Designing a minibinder against dephospho-CoA kinase

A tyrosine stands out at this site on dephospho-CoA kinase from Paracoccaceae, offering an aromatic ring and a hydroxyl among helices lined with aliphatic and charged side chains. The binder is a 78-residue miniprotein. All structures and binding outcomes here come from computation, and none has been measured.

Target sequence: MSYLLGLTGSIGMGKSTTAALFAARGCLIWDADVTVHRAYSEGGDGIAEIRKIAATAIDSNGVNRDKLRTLILEDRTLLAKIEAIIHPIVQKDRQAFITSNPGSILVFDIPLLFELNSESDFDAVACVLSTLEMQKTRVMARPGMTRAHLEMIISKQLPAADKAARANYIIDTATEDTAIAAVDSVLKDIKRKVENA

Starting binder: MEILAAFEYRRGNHSVTAELVRDDDGRYVLLVYEYYYDDDDDDPDAEDYGRRKYVFRSPSNDPSSFPLIYLLFYSLFQ

Backbone model:
Amino acid sequence: MSYLLGLTGSIGMGKSTTAALFAARGCLIWDADVTVHRAYSEGGDGIAEIRKIAATAIDSNGVNRDKLRTLILEDRTLLAKIEAIIHPIVQKDRQAFITSNPGSILVFDIPLLFELNSESDFDAVACVLSTLEMQKTRVMARPGMTRAHLEMIISKQLPAADKAARANYIIDTATEDTAIAAVDSVLKDIKRKVENA
Amino acid sequence: MEILAAFEYRRGNHSVTAELVRDDDGRYVLLVYEYYYDDDDDDPDAEDYGRRKYVFRSPSNDPSSFPLIYLLFYSLFQ
């Protein structure tokens, strides 16, 4: 029996760094972004089907992103068709991840976990939180992000206090040391609960 | 209407903004806006000025499903 830990947090709170800390401690990480990237890549499970509807966007490395984007804006039905191709691949990948790794702690890097009210899909949920100053620093380092866009996103997502109240664990990422201590504490608690079950 | 996720991509005088929402039936909808800027003072500042709007609806009928339509579009800008 595997233990299913949902990992979530608002933009710029240090979620990917935290996922890496769990991985370094022997947890297995499932990430939907990685699965999509793989499906678009050469040899990916979706390439044959995408080629049937968007052949000009496929090159030697798989999906050419600029070309596919142009096709999607020219044909408003195309993105939905691609979703229909990729959706079963992602579902199968997630399920295989669970069934193939019994006895492990499985960490699911889930955007919007609380906004989707999906807490019940997991044995526990960890929420990554940081200071507003650190959140802004991390986000403004990303290409393409404007300060106005960041403030709009923050203003329209669930408040951090609401997420903290719904989570089983809080991962404080204000510093590397606080993040490490929180991850270690979470894993100690999970391992104790699994042993006592 | 609650925006669940959003991103902006800018390359030169062209930008793309994408916003993920749910419609009244609980289906994911991706709202995409294109902006074109001139070097003179014609700067878009309001939602409708100087832009094209695209609406993409998820074919998924499972309201608890992953917001894959957003990730698929977002990944094209990475």
């Amino acid at each position: 029996m595997s233990y299913l830990l949902g990992l979530t947090g608002s933009i710029g709170m240090g979620k990917s760094t935290t996922a890496a800390l769990f991985a370094a401690r022997g947890c297995l990480i499932w990430d939907a972004d990685v699965t999509v990237h793989r499906a678009y890549s050469e040899g990916g499970d979706g390439i044959a089907e995408i080629r049937k509807i968007a052949a000009t966007a496929i090159d030697s490395n798989g999906v050419n992103r600029d070309k596919l984007r142009t096709l999607i804006l020219e044909d408003r039905t195309l993105l939905a068709k691609i979703e229909a191709i990729i959706h079963p691949i992602v579902q199968k990948d997630r399920q295989a991840f669970i069934t193939s790794n019994p006895g492990s702690i499985l960490v699911f890097d889930i955007p919007l976990l609380f906004e989707l009210n999906s807490e019940s899909d997991f044995d526990a949920v960890a929420c990554v939180l940081s200071t507003l100053e650190m959140q802004k620093t991390r986000v403004m380092a990303r290409p393409g992000m404007t300060r106005a866009h960041l403030e709009m996103i923050i203003s329209k997502q669930l408040p951090a206090a609401d997420k903290a109240a719904r989570a089983n664990y809080i991962i404080d990422t204000a510093t590397e040391d606080t993040a490490i201590a929180a991850v270690d504490s979470v894993l100690k608690d999970i391992k104790r609960k699994v042993e006592n079950a | 209407m609650e925006i669940l996720a959003a991103f902006e991509y800018r390359r030169g005088n062209h930008s793309v903004t994408a916003e993920l929402v749910r419609d009244d039936d609980g289906r994911y909808v991706l709202l995409v806006y294109e902006y074109y800027y001139d070097d003179d003072d014609d700067d878009p500042d309001a939602e409708d000025y100087g832009r094209r709007k695209y609406v993409f609806r998820s074919p998924s009928n499972d309201p608890s499903s992953f917001p894959l339509i957003y990730l698929l579009f977002y990944s094209l800008f990475q």

That tyrosine is the target's Tyr40. The binder lays its second helix against it, while its strands and loops reach the neighbouring surface. Each step makes changes to the binder and is compared with the working design, the best one so far, which at first is the starting binder.

1. What happens with Leu72Ala/Leu76Asn, in the binder's second helix? Prediction: a large loss, and the working design stays. Both leucines lie against the target's Tyr40, with Leu72 also reaching Val36, Ile82 and Ile86, and Leu76 reaching Leu68 and Arg69. The variant finds no reliable placement on the target. Shrinking one leucine and making the other polar probably strips out the hydrophobic centre of the interface, though their shares cannot be separated.

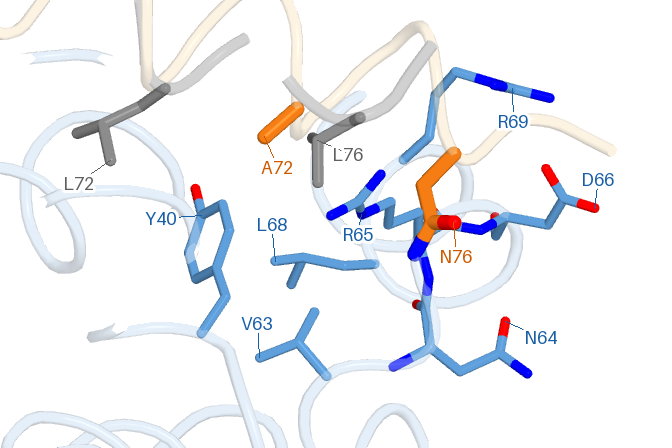
Leu72Ala/Leu76Asn overlaid on the earlier pose near target Tyr40, Leu68 and Arg69, with old side chains gray, new ones orange and target residues blue. These views use one predicted model apiece and draw its polar contacts as dashes; the text follows the consensus of the predictions, so the two can differ.

2. How does Leu30Trp/Glu34Ala, in the third strand, fare? Prediction: the pair is severely damaging and is dropped. Binder Leu30 only grazes target Leu79, as Glu34 does target Leu73, yet the variant cannot be positioned with confidence. Such slight contacts do not explain the result. Bulky tryptophan may disturb the binder's own packing.

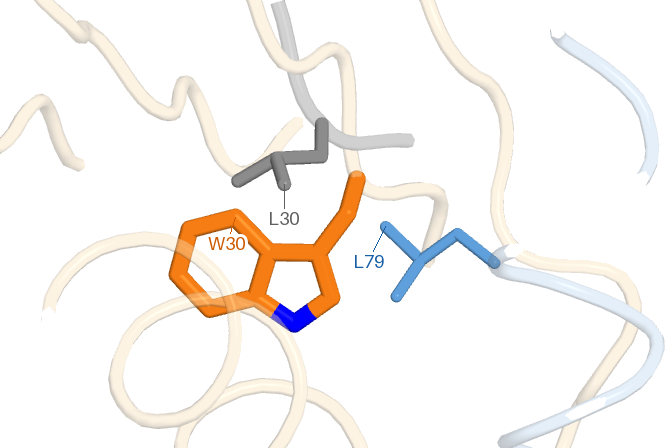
Leu30Trp overlaid on the earlier pose beside target Leu79.

3. What follows from Ala5Asp/Tyr54His/Leu71Lys? Prediction: tighter binding, and this becomes the working design. In the binder's second helix, Leu71 hardly meets target Ala32 and Asp33, whereas Lys71 rests on the alanine and forms a salt bridge with the aspartate. His54 keeps the tyrosine's contact with target Leu73, and Asp5 trades target Leu112 for a brush with Gln157. The new charge pair is the likeliest contributor, although all three changes arrive together.

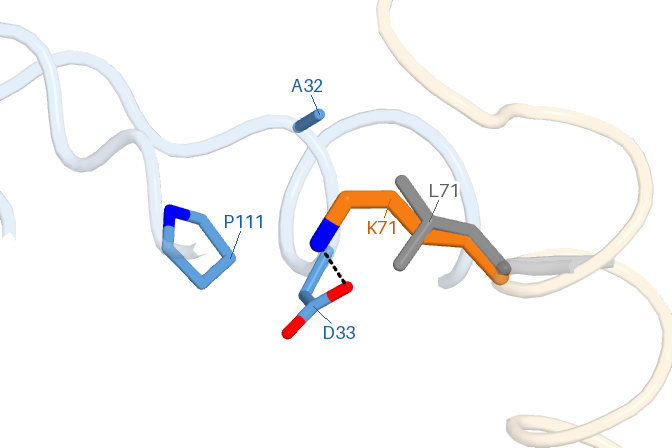
Leu71Lys with target Ala32, Asp33 and Pro111.

4. What does Leu68Tyr/Phe73Tyr/Phe77Tyr do to the second helix? Prediction: binding is much weaker, so the working design is unchanged. Binder Leu68 nestles among target Glu83, Ile86, His87 and Val90, but tyrosine retains only His87. Tyr73 keeps target Leu79 while losing Ile72 and Leu73, and Tyr77 stays on target Arg69. Extra bulk and hydroxyl groups seem to fit poorly on these largely nonpolar surfaces.

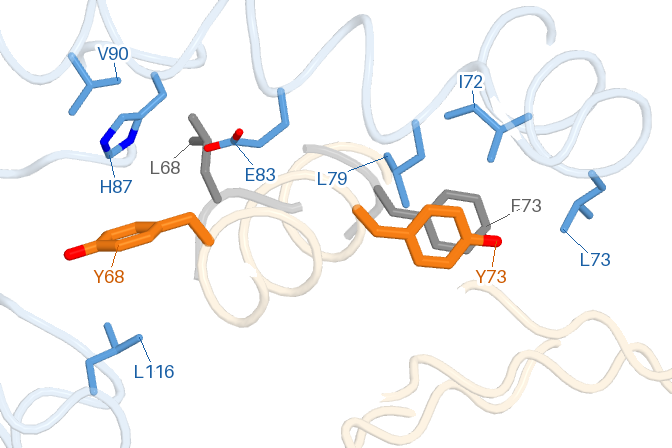
Leu68Tyr/Phe73Tyr with target Ile72, Leu73, Leu79, Glu83, His87 and Val90.

5. Where does Leu4Phe/Lys71Phe/Leu76Ile lead? Prediction: to a large loss, and it is set aside. Phe71 touches target Ala32 and Pro111 but cannot form a salt bridge with Asp33. Ile76 exchanges target Arg65 for Ile72, and first-strand Phe4 adds target Glu115 while losing a backbone hydrogen bond to Gln157. Binder Leu72 also loses its backbone bond to target Tyr40. The added nonpolar contact apparently fails to repay these polar losses.

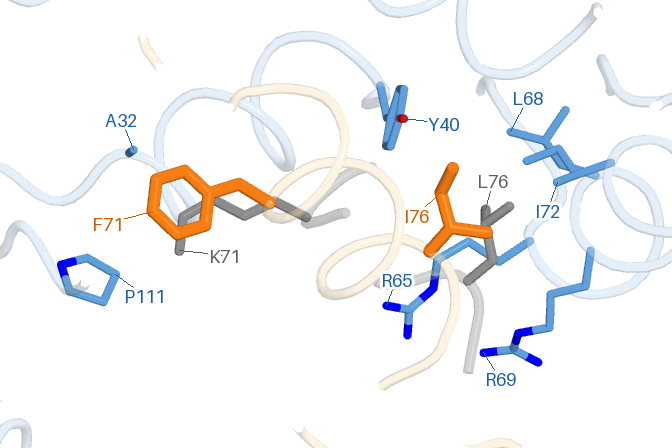
Leu76Ile/Lys71Phe with target Ala32, Tyr40, Arg65, Arg69, Ile72 and Pro111.

6. What is the effect of His54Arg/Leu72Val? Prediction: harmful, leaving the working design as it is. Arg54, in the fourth strand, still contacts target Leu73 and hydrogen-bonds to its backbone. Val72 keeps target Ile86 and the backbone bond to Tyr40 and picks up Leu79, but its packing with Val36, Tyr40, Ile82 and Glu83 disappears. Valine is probably too short for this pocket, consistent with the alanine in step 1.

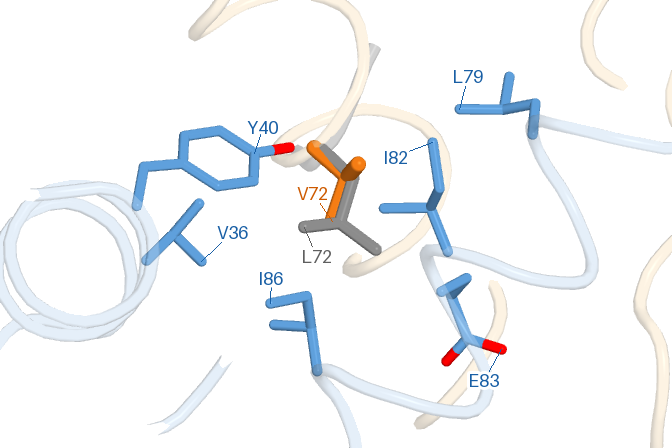
Leu72Val with target Val36, Tyr40, Leu79, Ile82, Glu83 and Ile86.

7. What comes of Glu8Thr/Ser75Ala? Prediction: the pair is advantageous and joins the working design. Ala75 preserves the serine's backbone hydrogen bond to target Arg65 and now sits against Tyr40. In the first strand, Thr8 settles on target Gly144, which glutamate only skims, and binder Glu19 gains a hydrogen bond to target His149. Alanine suits both a helix and an aromatic neighbour, but either change could account for the gain.

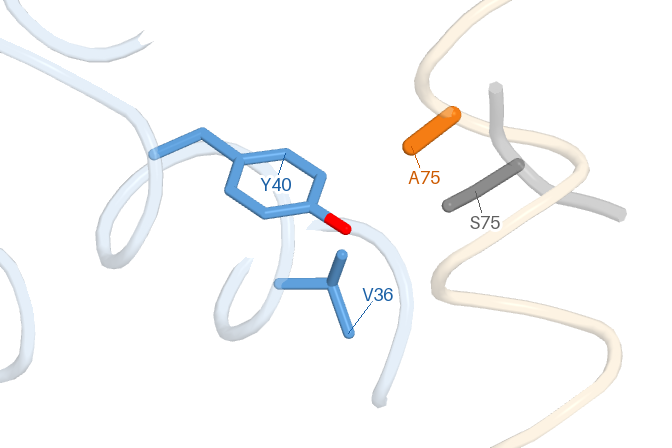
Ser75Ala with target Val36 and Tyr40.

8. How does the binder respond to Tyr9Phe/Asp45Glu/Leu68Met? Prediction: it binds more weakly, and the changes are discarded. Position 9 stays at the fringe of target Arg69, and position 45 has no lasting contact either way. Met68 reaches target Val36 and keeps Glu83 and Val90, but lets go of Ile86 and His87. Branched leucine may fill this hollow better than flexible methionine.

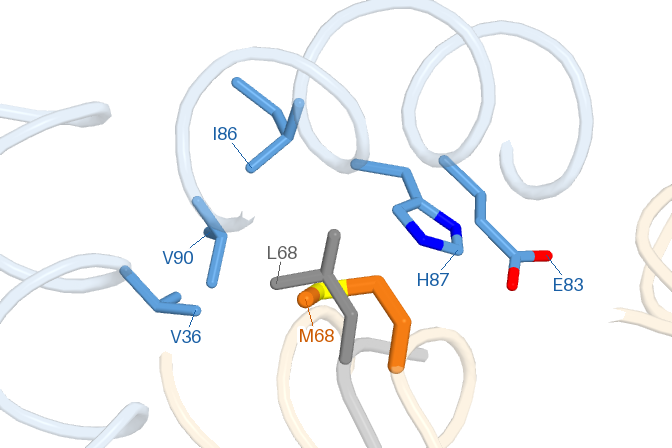
Leu68Met with target Val36, Glu83, Ile86, His87 and Val90.

9. What about Ser15Arg/Gln78Asp? Prediction: tolerated, with no clear change, so the working design stands. At the binder's C-terminus, Asp78 turns a glancing contact with target Arg65 into a salt bridge. Second-strand Arg15 just reaches target Thr146, where serine has no steady partner. A charge pair at an exposed chain end may be worth little because water competes for both partners.

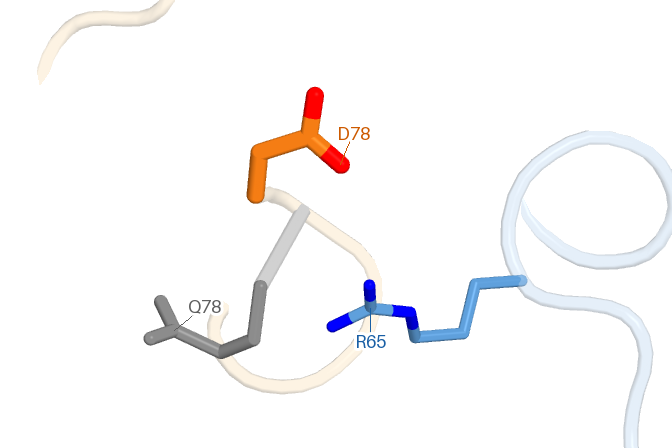
Gln78Asp with target Arg65.

10. Which way does Pro59Leu/Asp62Ser/Lys71Leu move binding? Prediction: toward a loss, and it is not kept. In the loop before the second helix, Leu59 keeps target Ala80 but swaps proline's packing with Glu83 for a backbone hydrogen bond. Ser62 gives up the aspartate's faint contacts. Leu71 forfeits the salt bridge to target Asp33, which again suggests that lysine matters, though a loop loosened by losing proline could also contribute.

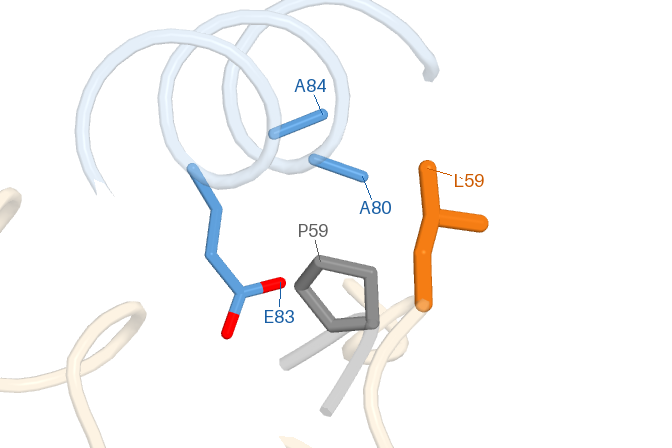
Pro59Leu with target Ala80, Glu83 and Ala84.

11. What results from Arg10Lys/Phe56Tyr/Ala75Val? Prediction: the combination is damaging, and the working design remains. Fourth-strand Tyr56 keeps the phenylalanine's contacts with target Ile72, Arg76 and Leu79 and adds a hydrogen bond to the Ile72 backbone. Val75 spreads from target Tyr40 to Val36 and His37, while Lys10 loses only light contacts. The added contacts do not explain a loss, though valine's poor fit to helical geometry might.

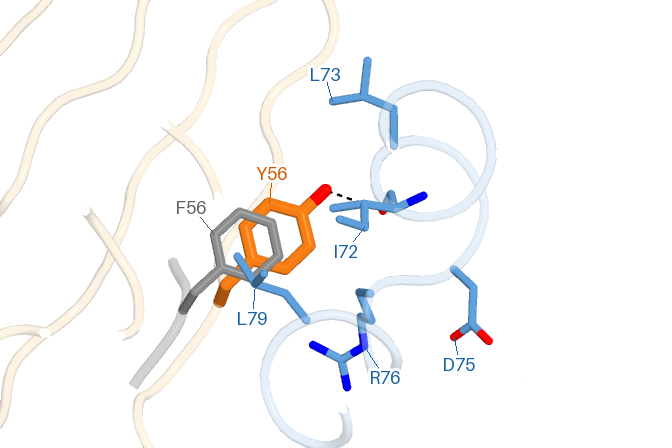
Phe56Tyr with target Ile72, Leu73, Arg76 and Leu79.

12. How does Ser15Arg/Asp39Pro/Ile69Leu compare? Prediction: weaker binding, so nothing is carried forward. In the second helix, Leu69 keeps isoleucine's contact with target Leu79 and adds Glu83. Arg15 again skims target Thr146, and loop position 39 stays clear of the target. Since Arg15 belongs to the tolerated pair in step 9, suspicion falls on the other changes, but the contacts show no evident cause.

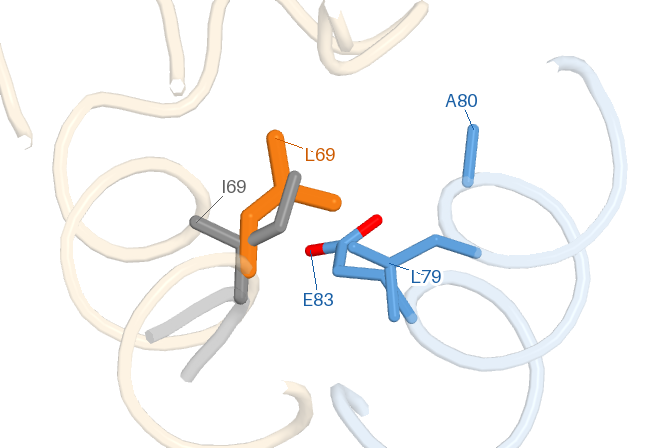
Ile69Leu with target Leu79, Ala80 and Glu83.

13. What does Arg11Asn/Ile69Phe bring? Prediction: a loss, and the working design holds. First-strand Asn11 removes a positive charge near target Arg69 but finds no steady partner. Phe69 contacts target Leu79 and Glu83, while binder Ser58 loses its hydrogen bond to Glu83 and binder Phe66 leaves target Trp30 and Ala32. The larger ring may displace the neighbouring loop, outweighing any relief of repulsion.

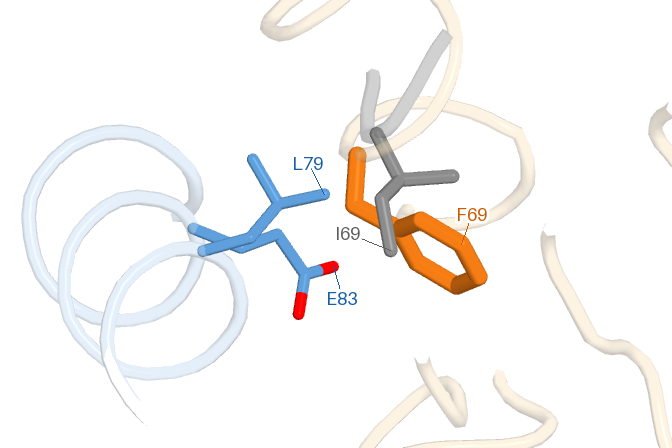
Ile69Phe with target Leu79 and Glu83.

14. What happens under His54Val/Ser60Lys? Prediction: harmless but no better, so it is not adopted. Val54 gives up histidine's packing and hydrogen bond with target Leu73 and only brushes Arg76. Lys60 loses serine's faint touch on target His87. The binder shifts, with its Phe56 leaving target Ile72 and Arg76 while its Val32 and Lys53 take over Leu73, which perhaps compensates.

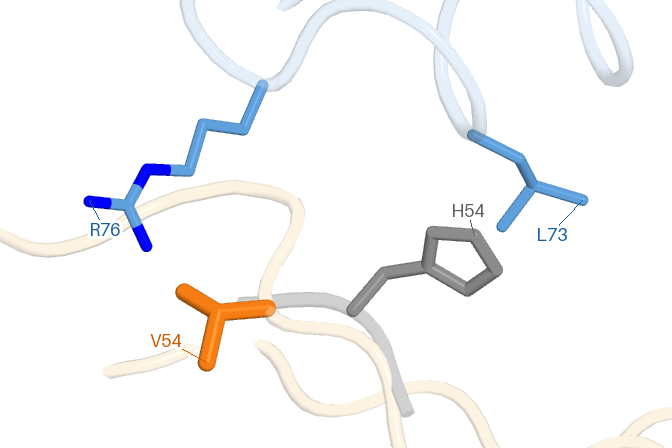
His54Val with target Leu73 and Arg76.

15. How does Arg11Tyr/Glu19Val turn out? Prediction: very harmful, and the working design is retained. Tyr11 removes the like charge beside target Arg69 but scarcely touches it. In the second strand, Val19 loses glutamate's hydrogen bond and packing with target His149, although binder Thr8 now bonds to that histidine. Losing Glu19 is a plausible cause, but both replacements of Arg11 occur in losing variants, so the arginine may matter too.

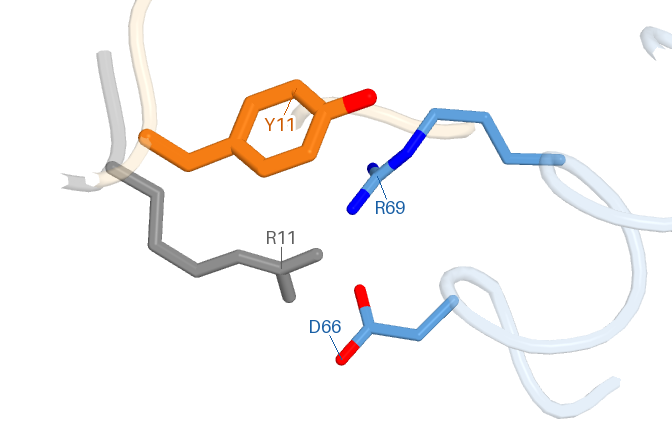
Arg11Tyr with target Asp66 and Arg69.

16. What is the outcome of Leu68Glu/Ile69Tyr/Gln78Phe? Prediction: a large loss, and the changes are rejected. Beforehand, binder Leu68 lies among target Glu83, Ile86, His87 and Val90, Ile69 meets target Leu79, and Gln78 grazes target Arg65. Afterwards, no dependable binding pose emerges. Glutamate would put a charge in a mostly nonpolar hollow beside another glutamate, a likely penalty, though the other changes may add to it.

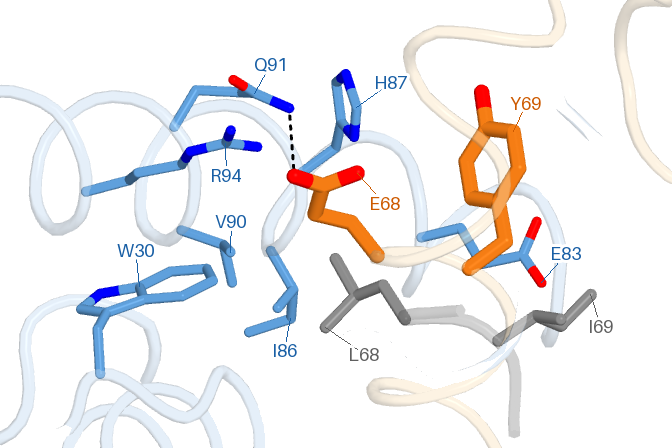
Leu68Glu/Ile69Tyr overlaid on the earlier pose near target Glu83, Ile86, His87 and Val90.

The best design overall is the one from step 7, carrying Ala5Asp/Glu8Thr/Tyr54His/Leu71Lys/Ser75Ala. It is predicted to bind more tightly than the starting binder, with a confidently modelled interface in which its Asp5 also forms a salt bridge with target Arg142.

Final binder: MEILDAFTYRRGNHSVTAELVRDDDGRYVLLVYEYYYDDDDDDPDAEDYGRRKHVFRSPSNDPSSFPLIYKLFYALFQ

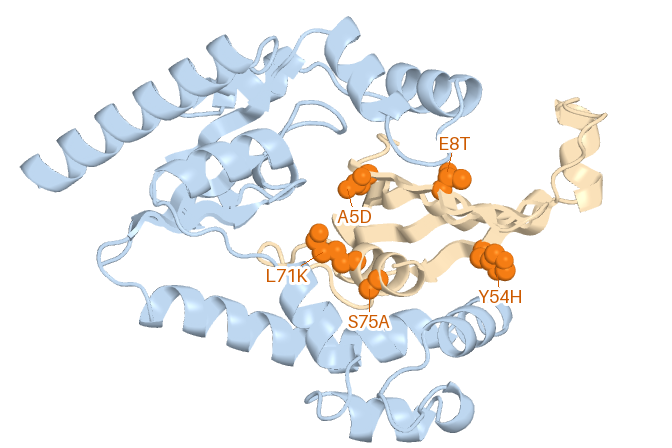
The whole final complex, with the target pale blue, the binder pale orange and side chains that differ from the start as orange spheres.

What does this target want from a binder? The predictions favor a helix with closely fitted nonpolar side chains: Leu72 and Leu76 around target Tyr40, Leu68 against target Ile86 and Val90, and Ile69 and Phe73 on target Leu79. Binder Phe56 and Phe66 extend this surface. Around it, they favor Lys71 opposite target Asp33, a small Ala75 beside Tyr40, Thr8 against target Gly144 and Glu19 bonded to target His149. Positions 15, 54, 60 and 78 appear to allow some variation.

The predictions argue against shortening Leu72, putting charge or an aromatic ring at position 68, enlarging Ile69 or making position 71 hydrophobic. Because changes always come in groups, these preferences are inferences, and an added contact alone is no assurance of a predicted gain.